Side-chain replacements in a minibinder against a YdhG-like protein

The target is a bacterial YdhG-like domain-containing protein.

Target sequence: MPKTVQALLEDIRLLGEEQFQVVEAVRELVKKTIKPLSEEVKYGGILFSSGVAFGGVFAYKEHISVEFSHGAKIKDEAGFLEGTGKGRRHIKLRNLGELSAKKLAKYFPLALAAAKGGA

Starting binder sequence: DPEDEEREWLLERADDFGEELREAWSARDVEEFDARFERVKTSTPEALEEFVEELHEARLEIARLEREAAQQ

This is the structural model for those sequences.
């Protein structure tokens, strides 16, 4: 039986109240910047798609990881992408303020374009 | 390729969850995890997914126990 987003969020609250709040803020931001958006609970996190899967969000004890499956194709002028894999990149968020400080809203459309094969 | 992408998600989760969990494990448990992870990398996608879900459930259980200990 697939886990609901609400059930996953309650699991994330076990890790920490701030982890829960940051994940909620990421969800709000991606819904605002990508339309239409689909969310799927998988692998202990939430995967995001809009016709194609482009990223996800995962909670850990001390940070939230926002991940971009084709992040290596993003021209990262602001320089906040981390990771050394062939295609995957991520941005770590340690608090609510980092959503804005790391310009997360600009990355979601770029991640979707990269996933569509537009490079 | 969707199958390669699913595999990459699963491998990344296993790495990350294992890294978080190894702080709670003995040296012997860490060796068993590493050996099991190497075997599962070449196993079926279903086995890899099961492994990842097992790790996720383990981290939630540890979080639950730590919360209970903090409330005594």
């Amino acid at each position: 039986m697939p886990k609901t987003v609400q059930a996953l969020l309650e699991d994330i609250r076990l890790l920490g109240e701030e982890q829960f709040q940051v994940v909620e803020a990421v969800r709000e931001l991606v819904k605002k910047t990508i339309k239409p958006l689909s969310e799927e609970v998988k692998y202990g996190g939430i995967l995001f798609s809009s016709g194609v899967a482009f990223g996800g969000v995962f909670a850990y004890k001390e940070h939230i990881s926002v991940e971009f499956s084709h992040g290596a194709k993003i021209k990262d002028e602001a320089g906040f992408l981390e990771g050394t894999g062939k295609g995957r990149r991520h941005i770590k968020l340690r608090n609510l303020g980092e959503l804005s400080a790391k310009k997360l809203a600009k990355y979601f459309p770029l991640a979707l374009a990269a996933a569509k094969g537009g490079a | 390729d969707p199958e390669d992408e699913e595999r990459e998600w699963l491998l990344e989760r296993a790495d990350d969850f294992g890294e978080e969990l190894r702080e709670a494990w003995s040296a012997r448990d860490v060796e068993e995890f590493d050996a099991r992870f190497e075997r599962v990398k070449t196993s079926t996608p279903e086995a890899l997914e099961e492994f990842v879900e097992e790790l996720h459930e383990a981290r939630l259980e540890i979080a639950r126990l730590e919360r209970e200990a903090a409330q005594q």

Nothing here is measured in a lab: the structures and the effect of each change are computed predictions.

Design 1 makes the replacement H56Q in binder helix 3, and it ranks better than the start. Both histidine and glutamine rest against target Gly44, so the contacts do not explain the gain, though a flexible amide may fit this loop more easily than a ring. This design becomes the baseline for further replacements.

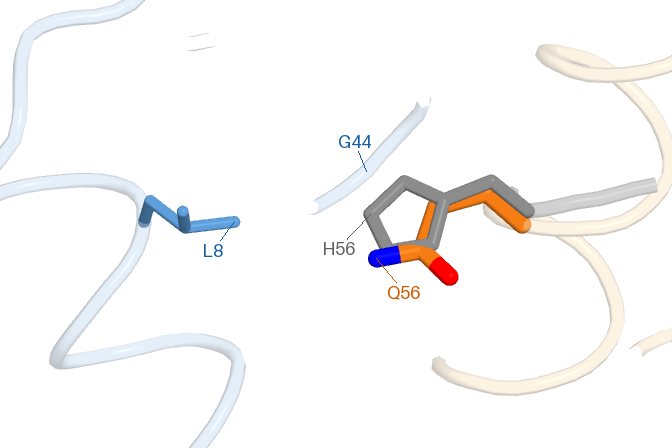
H56Q beside target Leu8 and Gly44, with the old side chain gray, the new one orange and target residues blue. Each close-up shows one of several predicted models, with close polar atoms joined by dashes; the text goes by what most predictions agree on, which may be fewer bonds.

Design 2 combines W9Y, E12A and D16G in helix 1 with L60F in helix 3, and the calculation favors it. Tyr9 keeps the tryptophan's packing on target Tyr43, Leu47 and Phe58 and adds a hydrogen bond to the Ser69 backbone. Ala12 meets target Arg88, while Gly16 gives up a hydrogen bond to target Tyr60. Phe60 reaches target Leu8, Ile12 and Leu15, where leucine met only Asp11. Fuller hydrophobic packing and the removal of acids near target Glu67 could both help, but no replacement is isolated. All four carry forward.

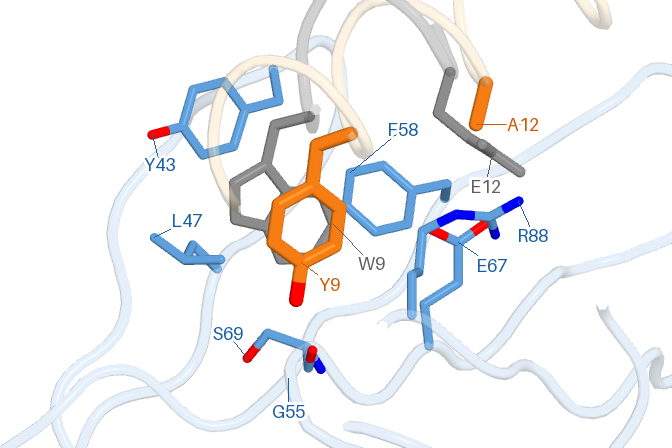
W9Y and E12A with target Tyr43, Leu47, Phe58, Glu67, Ser69 and Arg88.

Design 3, E23D in helix 1, ranks about level with the baseline. Neither acid makes a lasting contact with the target, and the replacement is not kept.

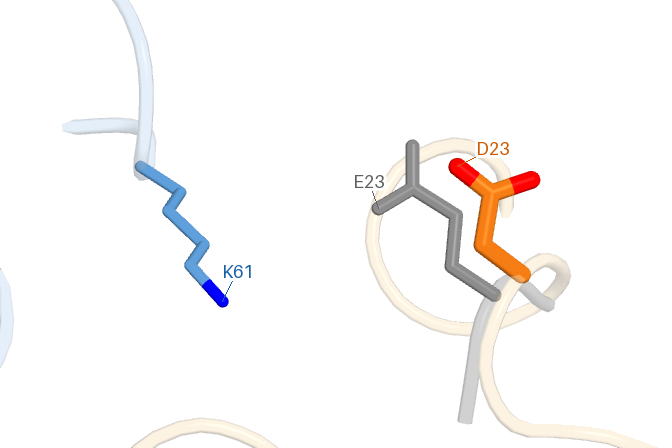
E23D with target Lys61.

Design 4 carries E6D, E8R, Y9I and F60M and ranks far worse. Arg8 loses the glutamate's hydrogen bonds to the backbone of target Lys86, Gly87 and Arg88, a basic loop that may repel it. Ile9 no longer reaches target Leu47 or Ser69, and Met60 retains only target Asp11. A new salt bridge from Asp6 to target Lys42 apparently cannot compensate.

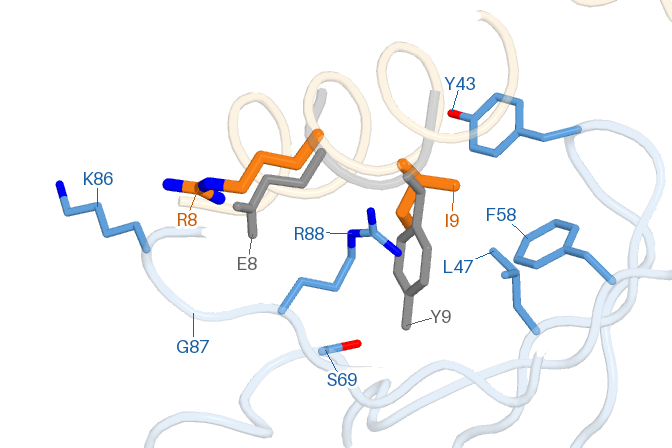
Y9I and E8R with target Tyr43, Leu47, Phe58, Ser69 and Lys86 to Arg88.

With E6A and E20D in helix 1, design 5 is more likely to bind, by the model. Ala6 still touches target Tyr43, suggesting that a long acid is unnecessary there. Asp20 keeps the hydrogen bond to the target Lys61 backbone and adds packing against Tyr60. Binder Arg13 gains contact with target Gly44, while Tyr9 loses its hydrogen bond to target Ser69, which therefore seems dispensable. Both replacements enter the baseline, their separate effects unknown.

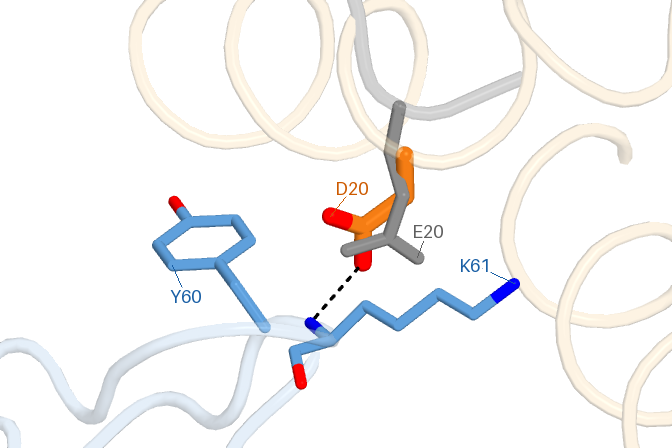
E20D with target Tyr60 and Lys61.

Design 6 introduces E8L, Y9Q, D20L and R59E and is strongly disfavored. The model cannot place the binder reliably, so the new contacts are unknown. In the baseline, binder Glu8, Asp20 and Arg59 all hydrogen-bond to target backbone. Leucine side chains cannot do so, and glutamate cannot donate a hydrogen bond as arginine does, which may compound the loss of the Tyr9 ring.

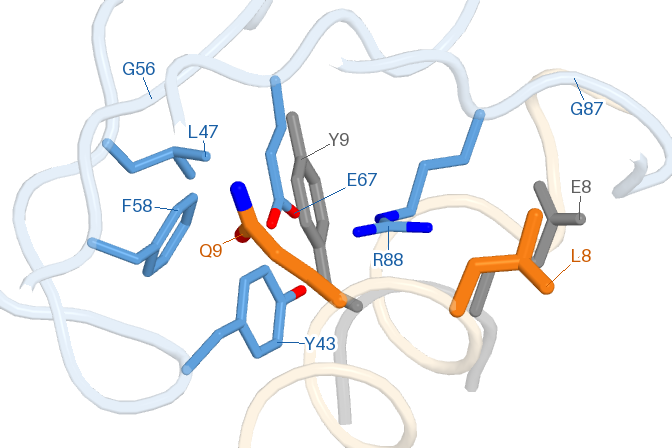
Y9Q and E8L, overlaid on the baseline pose, with target Tyr43, Leu47, Phe58, Gly87 and Arg88.

Design 7 pairs L10Y with E23D and leaves the ranking essentially unchanged. Tyr10 lies against target Tyr43 as leucine did, so the larger ring seems to add little. The baseline stands.

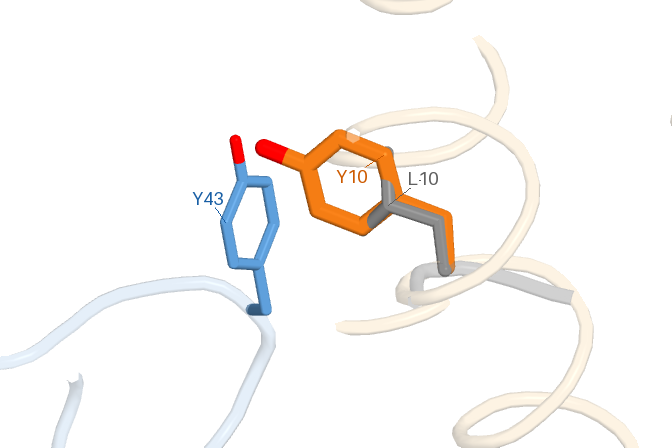
L10Y with target Tyr43.

Design 8, with E8G and F17L in helix 1, ranks worse. Gly8 keeps a backbone hydrogen bond to target Arg88 but has no side chain to hold the loop, and binder Asp4 loses its salt bridge to target Lys86. Leu17 only grazes target Tyr60, whereas phenylalanine packed against both it and Gly44. Either replacement could be responsible.

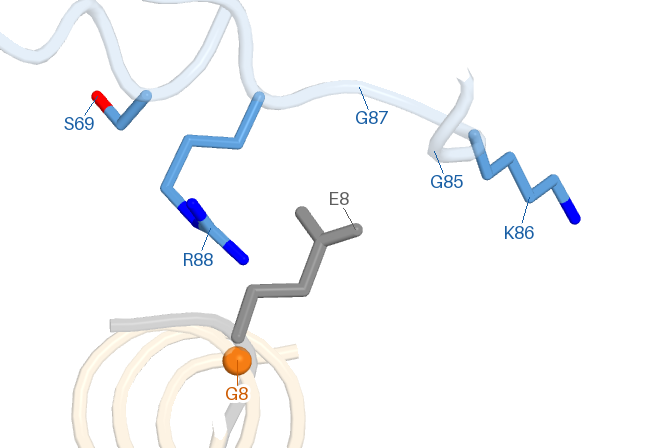
E8G with target Ser69 and Gly85 to Arg88.

Design 9 makes E5R, E8D, Y9F and A12G and is much less likely to bind, by the model. Phe9 preserves the aromatic packing, so the cause may lie elsewhere. Arg5 loses the hydrogen bond to target Ser69, and Gly12 has little contact with target Tyr60 or Arg88. Asp8 forms a salt bridge with target Arg88 but seems too short for the wider loop contacts of glutamate.

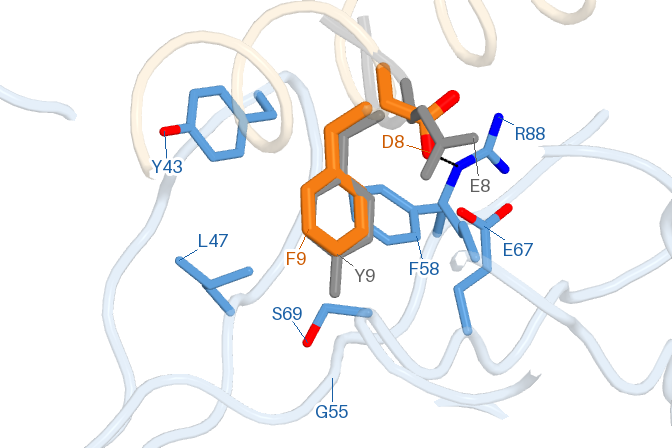
Y9F and E8D with target Tyr43, Leu47, Phe58, Ser69 and Arg88.

L10Q, R13E, D20F and R59Y make up design 10, which ranks far worse and has no dependable predicted placement. In the baseline, Arg13 forms a salt bridge with target Glu67 and a hydrogen bond to Tyr60. A glutamate there would face a like charge, a plausible penalty that cannot be separated from the other replacements.

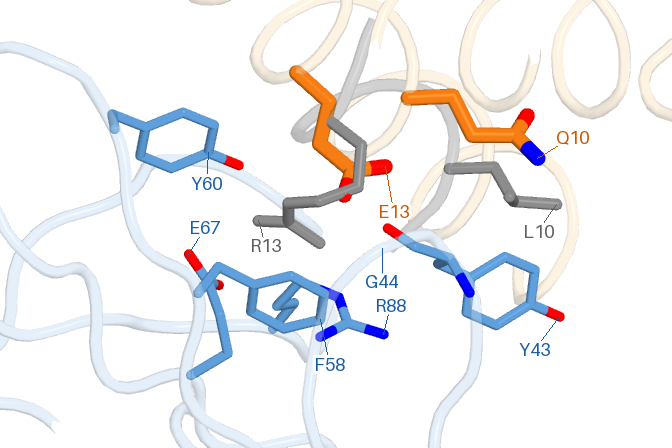
R13E and L10Q with target Tyr43, Phe58, Tyr60, Glu67 and Arg88.

Design 11 contains E5K, E8Q, R13L and R59L, and the calculation strongly disfavors it. Its position on the target is uncertain. The leucines cannot reproduce the arginines' polar bonds, and removing acids from binder positions 5 and 8 probably suits the target's basic loop poorly.

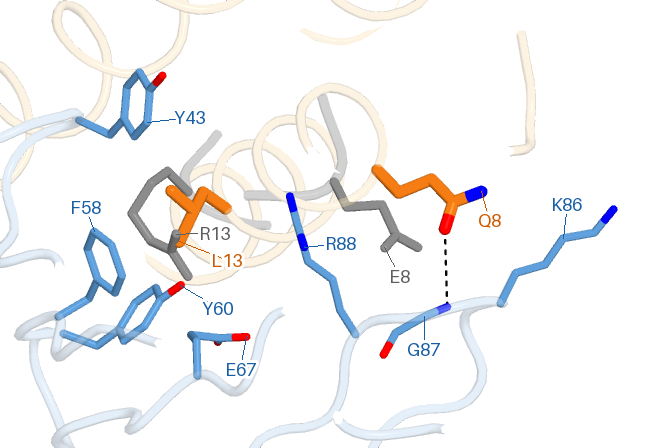
R13L and E8Q with target Tyr43, Phe58, Tyr60, Glu67 and Lys86 to Arg88.

Design 12 joins E23D to E53Q in helix 3 and is neither favored nor disfavored. These positions have no persistent target contact before or after, and neither replacement is retained.

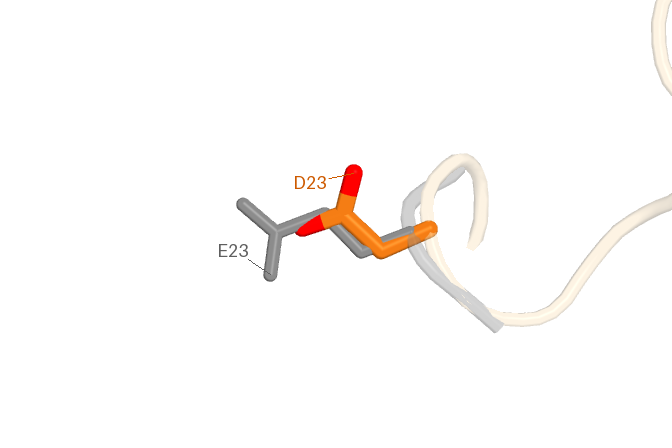
E23D, with no target residue near enough to draw.

Design 13, D4E with E19R in helix 1, ranks about the same and is not adopted. Position 19 stays clear of the target. Glu4 loses the aspartate's salt bridge to target Lys86, suggesting that this pair contributes little.

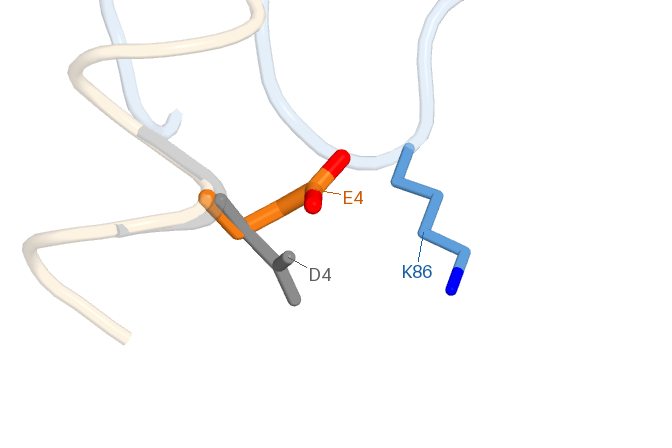
D4E with target Lys86.

Design 14 makes only E8Y and ranks far worse. Glutamate lies along the target loop from Gly85 to Arg88 and hydrogen-bonds to its backbone, whereas tyrosine finds no stable contact. Binder Asp4, Glu5 and Ala12 also lose contacts. The loop appears to need a carboxylate that can accept hydrogen bonds from its backbone amides, a role that a bulky neutral ring fills poorly.

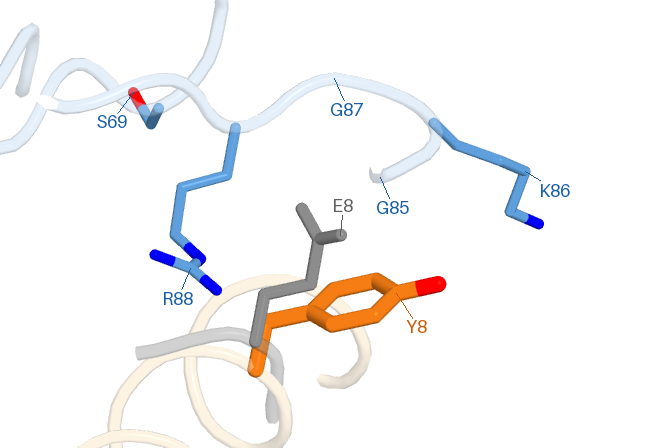
E8Y with target Ser69 and Gly85 to Arg88.

The single replacement R13L leaves design 15 much less likely to bind, by the model. Leucine still touches target Tyr43 and Phe58 but loses the salt bridge to Glu67 and the hydrogen bond to Tyr60. Binder Tyr9 also parts from target Leu47. Although binder Glu49 and Val52 now reach target Tyr43, packing seems unable to substitute for the arginine's polar bonds.

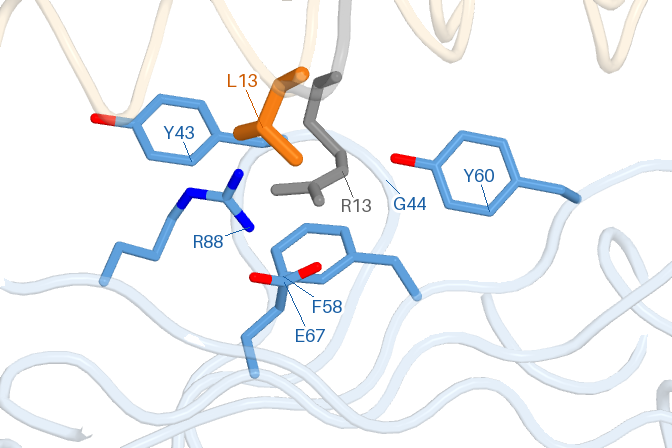
R13L with target Tyr43, Gly44, Phe58, Tyr60, Glu67 and Arg88.

Design 16 combines Y9K, A12S, R64H and E66D and is heavily disfavored, with no trustworthy model of the complex. Lys9 would put a charge against target Tyr43, Leu47 and Phe58, a largely nonpolar surface. This is a likely cause, although changing binder Ala12 beside target Arg88, or Arg64 beside target Leu14, may also matter.

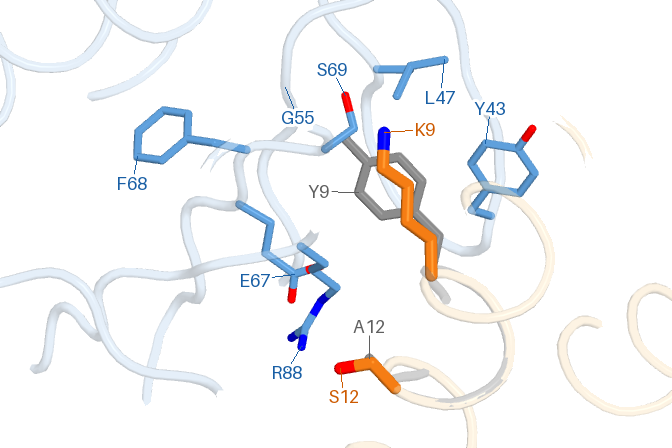
Y9K and A12S, overlaid on the baseline pose, with target Tyr43, Leu47, Glu67, Ser69 and Arg88.

Design 17 carries E5D, A6G, E8L and Y9L and ranks far worse. Asp5 keeps the hydrogen bond to target Ser69 and gains a salt bridge to Arg88. However, Gly6 only brushes target Tyr43, Leu8 loses the loop hydrogen bonds, and Leu9 misses target Leu47 and Ser69. The losses at binder positions 8 and 9 resemble those in design 4 and may again outweigh a new charge pair.

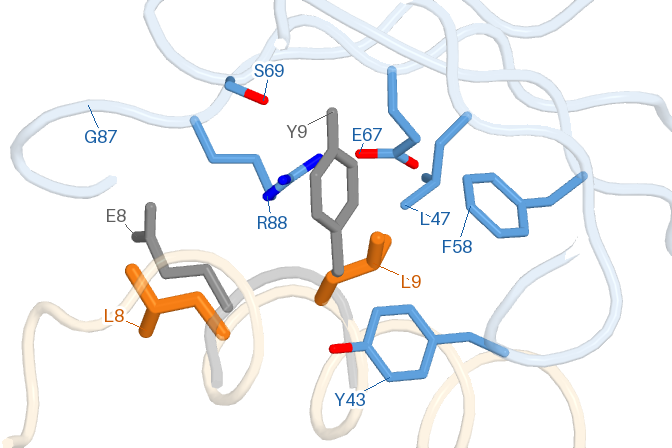
Y9L and E8L with target Tyr43, Leu47, Phe58, Ser69, Gly87 and Arg88.

With E5R, E8D, F17L and D20K, design 18 is strongly disfavored by the calculation. No binding position is predicted with confidence. Judging from the baseline, Arg5 would add positive charge near the target's basic loop and Lys20 beside target Lys61, while the smaller Asp8 and Leu17 may fall short of their partners.

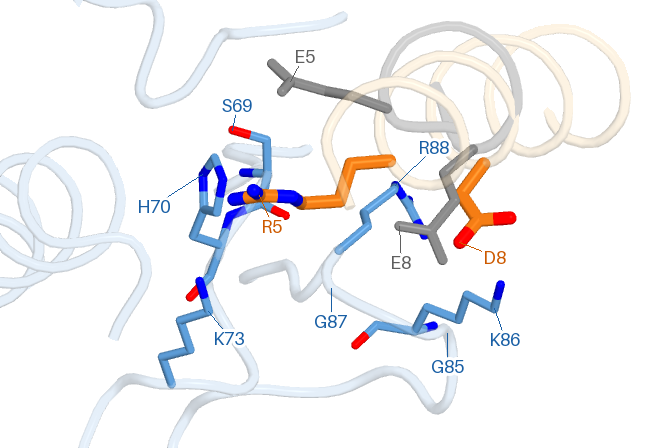
E8D and E5R, overlaid on the baseline pose, with target Ser69, His70, Lys73 and Gly85 to Arg88.

The best overall is design 5, which carries E6A, W9Y, E12A, D16G, E20D, H56Q and L60F. It ranks far better than the start, and its interface is predicted with confidence.

Final binder sequence: DPEDEAREYLLARADGFGEDLREAWSARDVEEFDARFERVKTSTPEALEEFVEELQEARFEIARLEREAAQQ

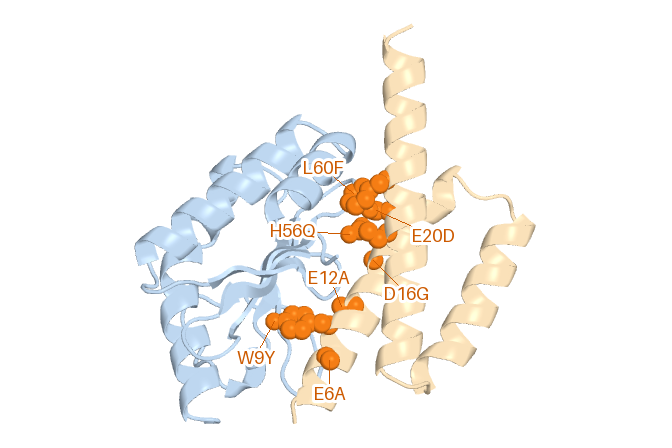
The final complex, with the target pale blue, the binder pale orange and side chains that differ from the start as orange spheres.

The predictions favor a binder anchored through helix 1. The clearest evidence, from single replacements, supports Glu8 against the backbone of the target's Lys86 to Arg88 loop, and Arg13 against target Glu67 and Tyr60. Combined replacements suggest an aromatic ring at binder position 9, with tyrosine in the best design, to cover target Tyr43, Leu47 and Phe58. They are also consistent with small neutral residues at binder positions 12 and 16, phenylalanine at 17, and acids at 5 and 20. On helix 3, glutamine is favored over histidine at 56. The best design also sets Phe60 against target Leu8, Ile12 and Leu15, and Arg59 against the target Ala59 backbone, though neither is tested alone.

The predictions argue against removing, shortening or reversing the acid at binder position 8, losing the charge at 13, or placing a nonaromatic residue at 9. Designs with a positive charge at 5 or 20 also fare poorly, always alongside other changes. The replacements tried at 4, 19, 23 and 53, and tyrosine at 10, make little predicted difference.